The starting design is a 64-residue helical minibinder that lays its second helix across a bacterial glyoxalase-like domain-containing protein.

Target: MAKVIGLGGIFFKSTDPVALATWYKTHLEIPIENWGGAAFYHRDKPVPGYHIWTPFDHNTTYFAPTDKSFMVNFIVDNLAQALLQVTQGGGKQIGDIEDSEFGRFGWFIDPDGNKVELWQPSTTPPAN

Starting design: SIKDDLRARFRDFQELRHQLLLYFAAHGDSPEPLSEFPPDNSEEAFDRLLDFAEREILKRLARR

Here is the predicted structure of the unmutated complex.
Amino acid sequence: MAKVIGLGGIFFKSTDPVALATWYKTHLEIPIENWGGAAFYHRDKPVPGYHIWTPFDHNTTYFAPTDKSFMVNFIVDNLAQALLQVTQGGGKQIGDIEDSEFGRFGWFIDPDGNKVELWQPSTTPPAN
Amino acid sequence: SIKDDLRARFRDFQELRHQLLLYFAAHGDSPEPLSEFPPDNSEEAFDRLLDFAEREILKRLARR
Repeated sequence: MAKVIGLGGIFFKSTDPVALATWYKTHLEIPIENWGGAAFYHRDKPVPGYHIWTPFDHNTTYFAPTDKSFMVNFIVDNLAQALLQVTQGGGKQIGDIEDSEFGRFGWFIDPDGNKVELWQPSTTPPAN
Repeated sequence: SIKDDLRARFRDFQELRHQLLLYFAAHGDSPEPLSEFPPDNSEEAFDRLLDFAEREILKRLARR
């Protein structure tokens, strides 16, 4: 019996992939390479855990106001600064920064109409 | 209480579980305990998940 052994990548449609990749490179320092996308290497992971794959119920409002069926979560080092860079780049912040024991969360709409969740994890050091 | 704060922040079960999974990932903790909380739209399931989240937060605060 065959099985899935890992999450290999995320691929999505864009009306202008080159412009969108450039926007993310410019305003969020996503490491866009010559092939047109970014690789986030396992050895450079910002948290000790894992990546999450999970469906939401189709009636969820968590992806509002977009009608897209997905939402990417990016980990950032400084949420407030990242949202400032997004808005200075013409992106649209959705709602206020939410702060809790889970870290800091913020949301924006990119130039291609995708809602993105930004997450600054808590700065608590790993248990030794 | 932590539970009351969480209830004020989240609209439903799915939103809370999403961020709780990220919280576990940030700590390098197994997500296996969430197997006790399959998707469920009921208010009772949401309340149980809020109780669980509060306990998990308190555990990690106590490790400091």

On that helix, H18 hydrogen-bonds to target E117, Q19 hydrogen-bonds to target Y62, and L22 rests against target I52, F105 and W119. Several nonpolar binder side chains gather around target F102, while the end of the helix meets target G49 and Y50. Residues not marked as the target's belong to the binder. All structures and binding outcomes here are predicted by computation, not measured.

## Trial 1

Q: What happens with L to M at position 22 and P to W at position 31? L22 touches target I52, F105 and W119, and P31 touches target Y50.

A: Predicted affinity is lower than for the starting design, which remains the current lead. The binder cannot be placed reliably, so contacts cannot explain the loss.

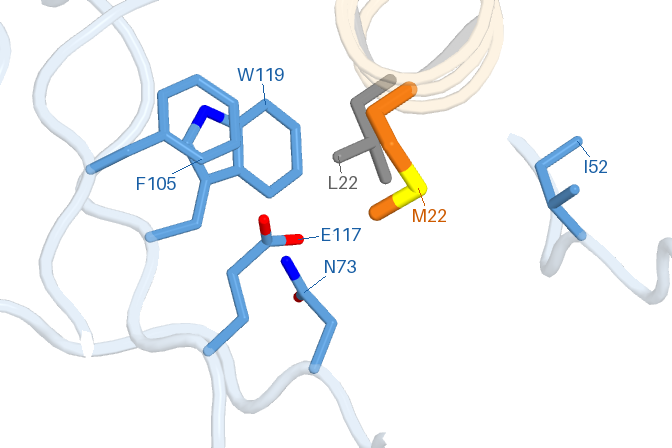
L to M at position 22, old side chain gray and new orange, with target I52, N73, F105, E117 and W119 in blue. These views use one predicted model apiece and draw its polar contacts as dashes; a bond that most other predictions lack is treated as absent in the text.

## Trial 2

Q: What about L to E at position 22 and L to I at position 61? L22 occupies its hydrophobic patch, while L61 only grazes target E101.

A: The predicted loss is large, and no dependable placement emerges. Burying a carboxylate among nonpolar side chains is a likely cost.

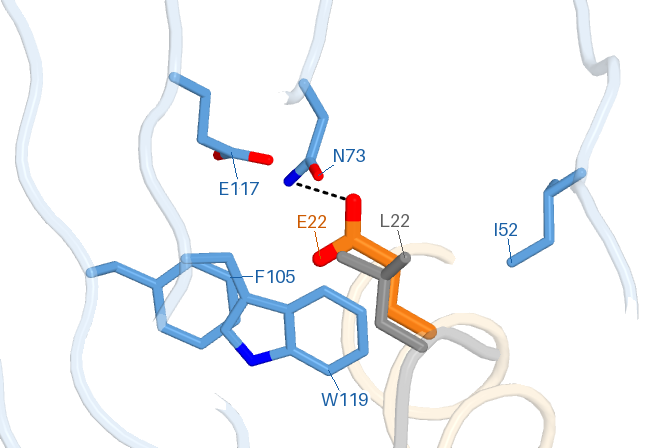
L to E at position 22, with target I52, F105 and W119.

## Trial 3

Q: How do H to M at position 18, A to P at position 26 and D to I at position 29 fare? H18 contacts target F56, Y62 and E117, A26 touches target W119, and D29's backbone bonds to target Y50.

A: Predicted affinity decreases sharply, leaving the binding mode uncertain. Proline may distort the helix, though the other changes could contribute.

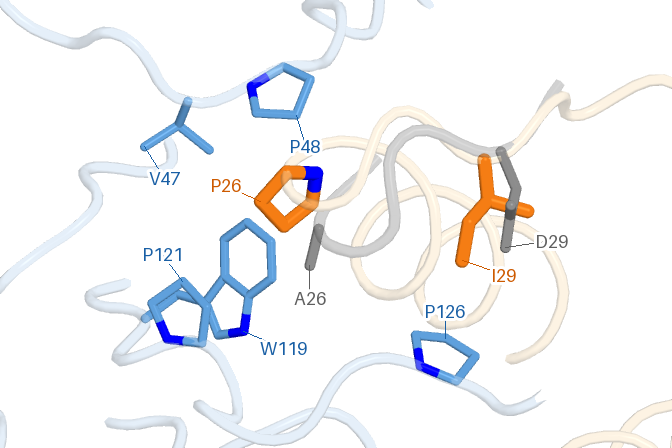
A to P at position 26 and D to I at position 29, with target W119, P121 and P126.

## Trial 4

Q: What if L to M at position 22 accompanies G to V at position 28? L22 sits in the hydrophobic patch, and G28 brushes target P48 and G49.

A: This design is inferior by the score. V28 settles against both neighbours, but M22 loses target I52, and A25 loses its backbone bond to target G49. Branched leucine may fill the patch better than methionine.

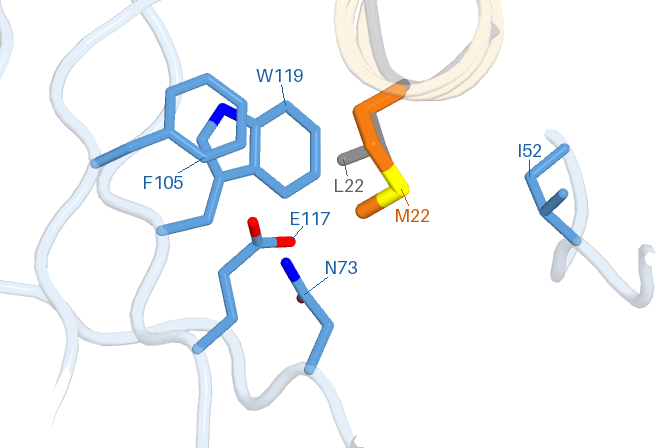
L to M at position 22, with target I52, F105 and W119.

## Trial 5

Q: What comes of D to I at position 29 and L to N at position 61? D29's backbone bonds to target Y50, and L61 skims target E101.

A: Predicted affinity is essentially unchanged. I29 keeps the backbone bond and reaches target P126 and N128, while N61 has no lasting partner. Lost hydrogen bonds to target T61 and Y62 may offset the added packing.

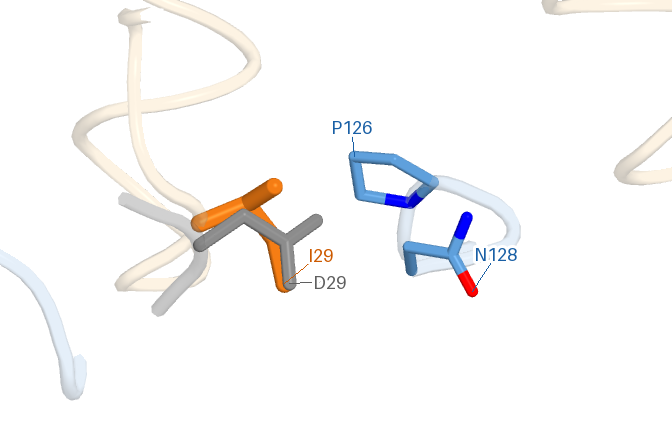
D to I at position 29, with target P126 and N128.

## Trial 6

Q: What about Q to R at position 19 and L to R at position 61? Q19 bonds to target Y62 and touches target F102 and F105; L61 scarcely reaches target E101.

A: Predicted affinity increases, and this becomes the current lead. R19 keeps glutamine's contacts, touches target W107 and forms a salt bridge with target E98. R61 forms another with target E101. Both arginines plausibly complement this acidic loop, though their shares are unknown.

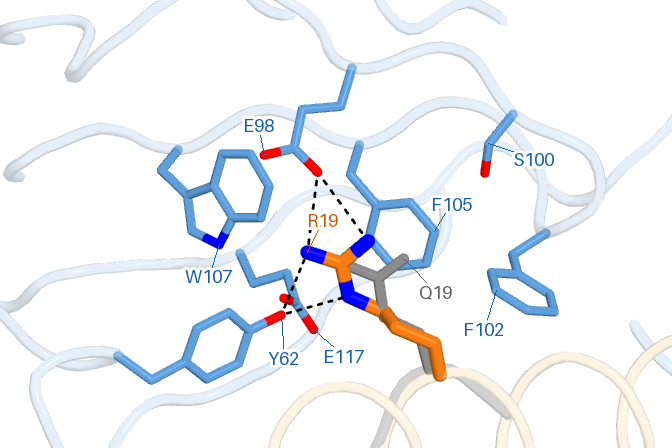
Q to R at position 19, with target Y62, E98, F102, F105 and W107.

## Trial 7

Q: What follows from H to V at position 18 and A to F at position 25? H18 contacts target F56, Y62 and E117, and A25's backbone bonds to target G49 and Y50.

A: The design roughly ties the current lead and is not adopted. V18 retains only target F56. F25 loses the bond to target G49 but reaches target I75 and W119, perhaps compensating for the smaller valine.

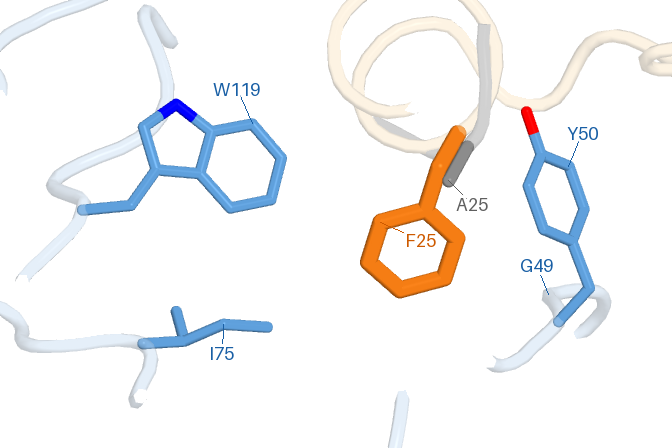
A to F at position 25, with target G49, Y50, I75 and W119.

## Trial 8

Q: How do R to K at position 9 and R to T at position 19 fare? R9 touches target S100, while R19 links target Y62, E98 and nearby aromatic rings.

A: Predicted affinity is far lower, with no trustworthy bound structure. Threonine is probably a poor substitute because it lacks arginine's reach and charge.

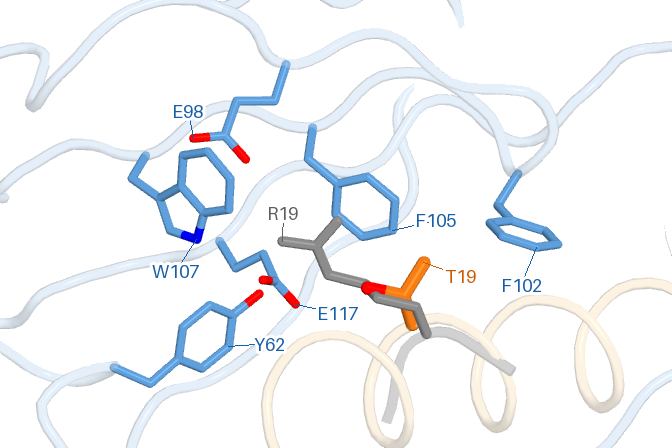
R to T at position 19, with target Y62, E98, F102 and F105.

## Trial 9

Q: What if Y to I at position 23 joins A to F at position 25? Y23 lies against target E101 and F102, and A25 against target G49 and Y50.

A: A large predicted loss follows, and the binder's position is unresolved. Since F25 is tolerated in trial 7, suspicion falls on removing the tyrosine, or on the combination.

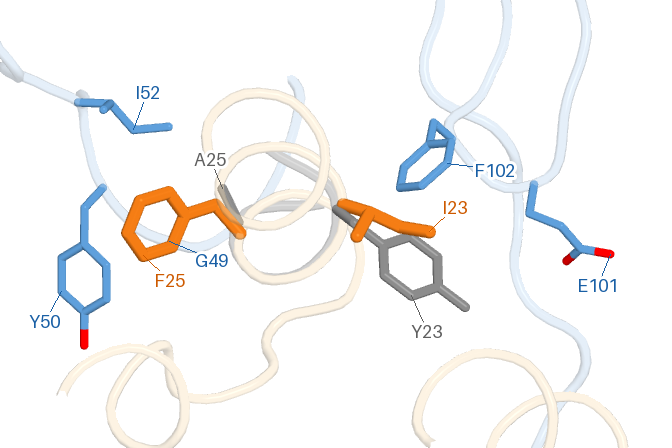
Y to I at position 23 and A to F at position 25, with target G49, Y50, E101 and F102.

## Trial 10

Q: What about L to Y at position 6 and I to T at position 57? Both original residues touch target F102, and I57 also meets target E101.

A: Predicted affinity decreases. Y6 still touches target F102, but T57 and L16 do not. A small polar threonine may loosen the nonpolar cluster around that ring.

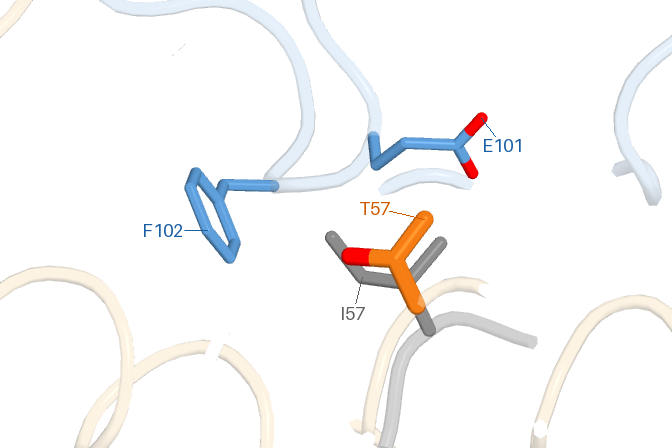
I to T at position 57, with target E101 and F102.

## Trial 11

Q: What comes of Q to S at position 14 and A to S at position 25? Q14 contacts target F56 and D57, and A25's backbone bonds to target G49 and Y50.

A: Predicted affinity holds level, so the current lead stays. S25 adds a hydrogen bond to the backbone of target Y50, while S14 loses target D57. The effects may cancel.

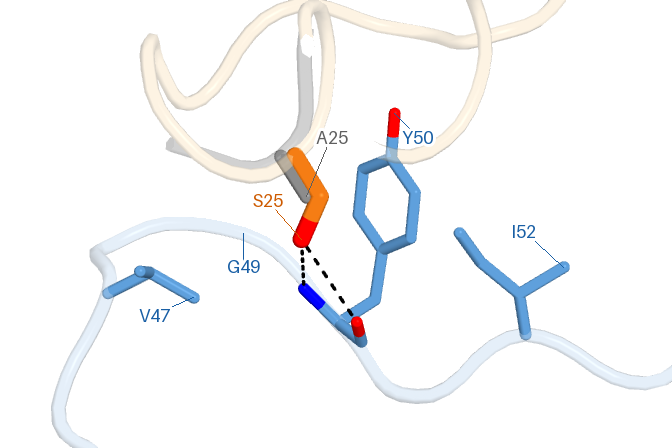
A to S at position 25, with target V47, G49, Y50 and I52.

## Trial 12

Q: What happens with R to K at position 9, R to K at position 11 and Q to D at position 14? R9 touches target S100, R11 bonds to target T61, and Q14 contacts target F56 and D57.

A: The result is superior by the score, and all three changes carry forward. K9 keeps its contact, while K11 only grazes target T61. D14 still touches target F56 and bonds to the backbone of target D57. Elsewhere, R17 gains a bond to the backbone of target P55, and H18 presses against target E117. The helix may seat better, but no single change can be credited.

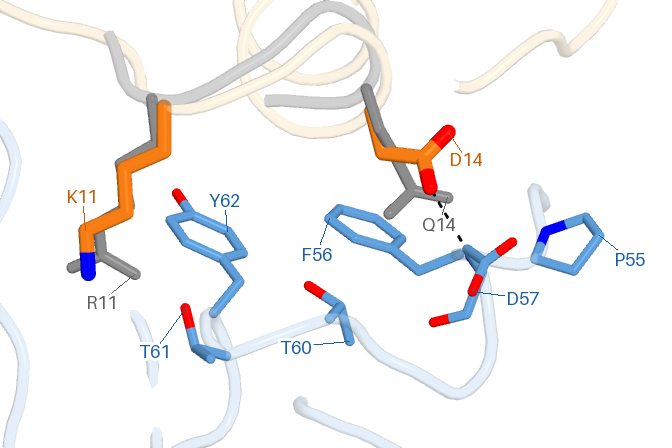
Q to D at position 14 and R to K at position 11, with target P55, F56, D57 and T61.

## Trial 13

Q: What about D to Q at position 14 and A to S at position 26? D14 contacts target F56 and D57, and A26 rests on target W119.

A: Predicted affinity is lower. Both replacements keep those contacts, but R17 and A25 lose their bonds to the backbones of target P55 and G49, respectively. A subtle helix shift, or a hydroxyl against the tryptophan, could be responsible.

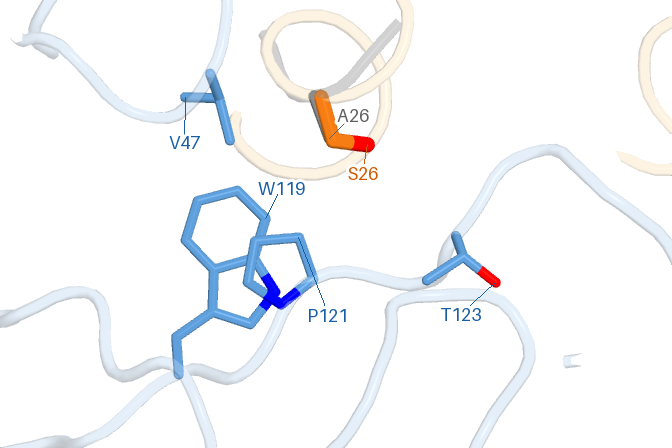
A to S at position 26, with target V47, W119, P121 and T123.

## Trial 14

Q: How do H to R at position 18, G to L at position 28 and I to R at position 57 fare? H18 contacts target F56, Y62 and E117, G28 brushes target P48 and G49, and I57 touches target E101 and F102.

A: The design is far inferior by the score and has no reliable placement. Three larger side chains may crowd the interface, despite the acidic partners available to the arginines.

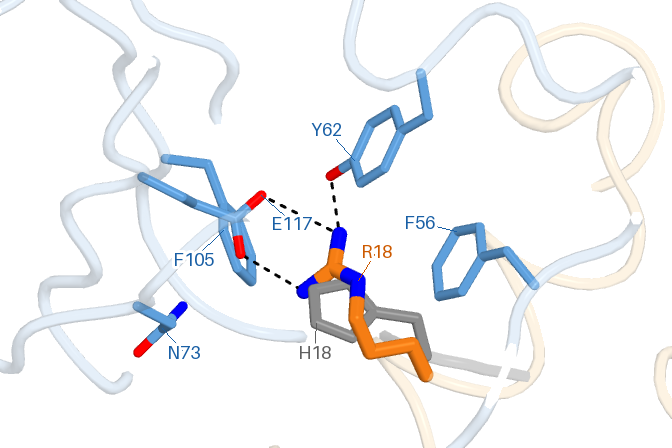
H to R at position 18, with target F56, Y62, N73 and E117.

## Trial 15

Q: What follows from L to H at position 21 and L to F at position 22? Both leucines touch target I52, and L22 also meets target F105 and W119.

A: There is a predicted loss. H21 adds bonds to target Y50 and F22 reaches target N73, but R17, H18 and A25 each lose an interaction. The rings may nudge the helix out of position.

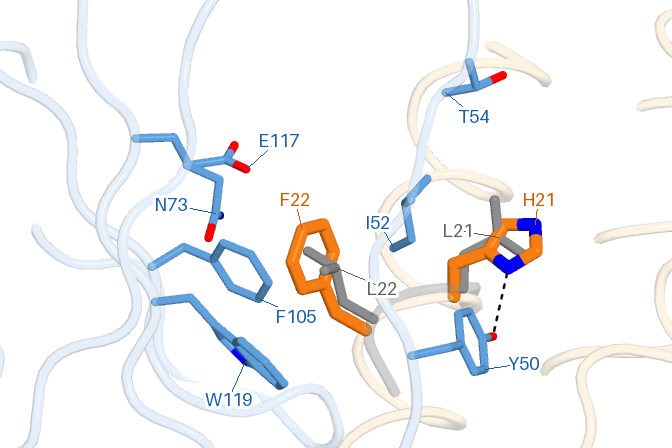
L to H at position 21 and L to F at position 22, with target Y50, I52, N73, F105 and W119.

## Trial 16

Q: What about R to E at position 19, A to G at position 26 and R to Y at position 61? The arginines pair with target E98 and E101, and A26 touches target W119.

A: Predicted affinity decreases. E19 puts a negative charge near target E98, Y61 swaps a salt bridge for a hydrogen bond, and G26 hardly reaches target W119. Poorer charge matching and thinner packing probably both matter.

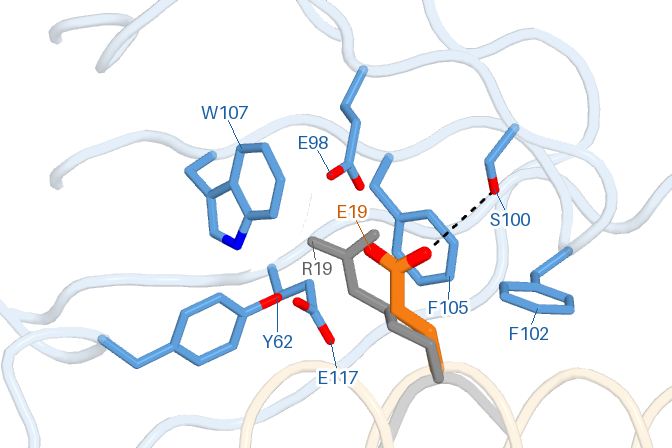
R to E at position 19, with target Y62, E98, F102 and F105.

## Trial 17

Q: What comes of K to E at position 9, K to E at position 11 and D to L at position 29? K9 touches target S100, K11 grazes target T61, and D29's backbone bonds to target Y50.

A: Predicted affinity is much lower. L29 keeps the backbone bond, but the glutamates make little contact, and bonds to target P55 and D57 disappear. Repulsion from target E98 and D99 is a plausible cause.

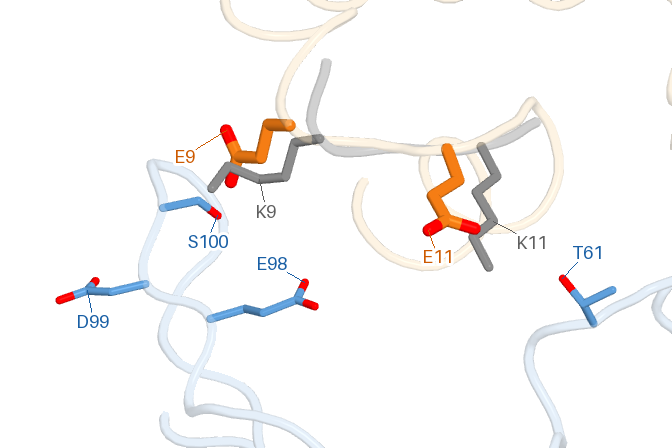
K to E at positions 9 and 11, with target T61, E98, D99 and S100.

## Trial 18

Q: What if H to Y at position 18 accompanies A to S at position 25? H18 contacts target F56, Y62 and E117, and A25's backbone bonds to target G49 and Y50.

A: A predicted gain makes this the current lead. Y18 preserves histidine's contacts and adds a hydrogen bond to target N73, while S25 adds one to the backbone of target Y50. Tyrosine seems to suit this partly aromatic, partly polar pocket, although either change may contribute.

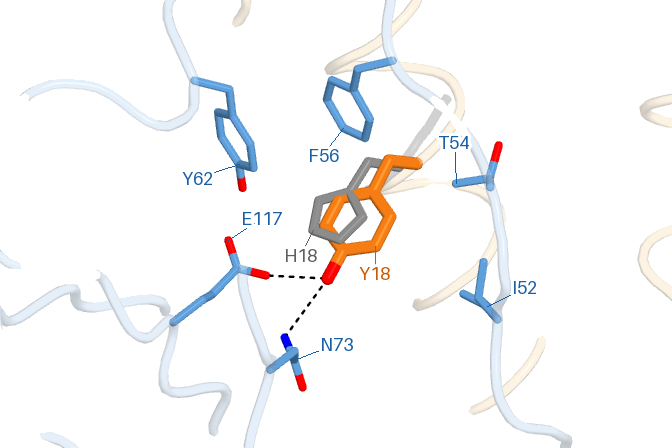
H to Y at position 18, with target F56, Y62, N73 and E117.

## Trial 19

Q: How do D to M at position 14, R to M at position 19 and Y to K at position 23 fare? D14 bonds to target D57, R19 engages target Y62 and E98, and Y23 lies against target E101 and F102.

A: Predicted affinity decreases steeply. The methionines keep their aromatic neighbours but lose the polar bonds. K23 bonds to the backbone of target E101 and K9 pairs with target E98, yet L16 and I57 leave target F102. The new bonds apparently cannot cover these losses.

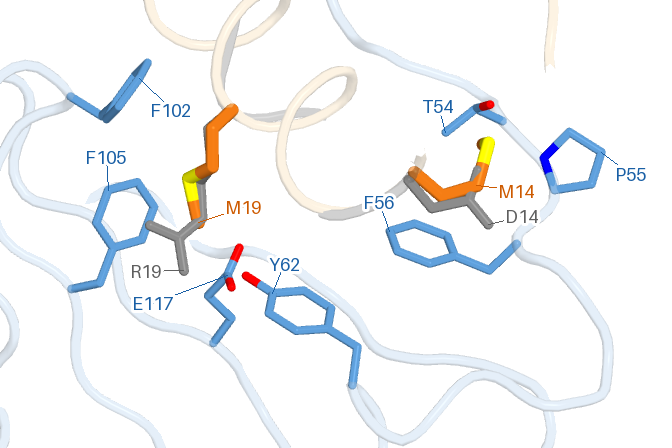
D to M at position 14 and R to M at position 19, with target F56, Y62, F102 and F105.

## The resulting design

The best design comes from trial 18 and combines the changes of trials 6, 12 and 18: K9, K11, D14, Y18, R19, S25 and R61. Its predicted affinity is far higher than the starting design's, and its interface is modelled with confidence.

Final design: SIKDDLRAKFKDFDELRYRLLLYFSAHGDSPEPLSEFPPDNSEEAFDRLLDFAEREILKRRARR

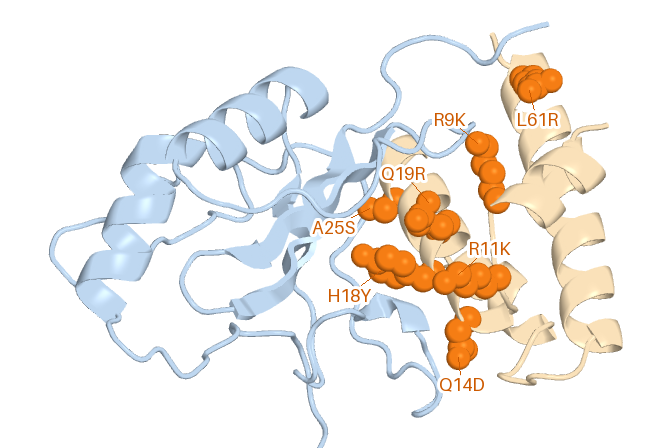
The final complex, target pale blue and binder pale orange, with side chains that differ from the start as orange spheres.

No change is tested alone, so individual preferences remain inferences. The predictions favor a snug nonpolar centre: L22 against target I52, F105 and W119, A26 against target W119, and L6, F10, L16, L20, Y23 and I57 around target F102. Around it, they favor Y18 bonding to target N73 and E117, long positive side chains at 19 and 61 for target E98 and E101, and short polar ones at 14 and 25 for the target backbone.

They disfavor negative charge facing the acidic loop, charge or extra bulk at 22, proline within the interface helix, and thinning of the cluster around target F102.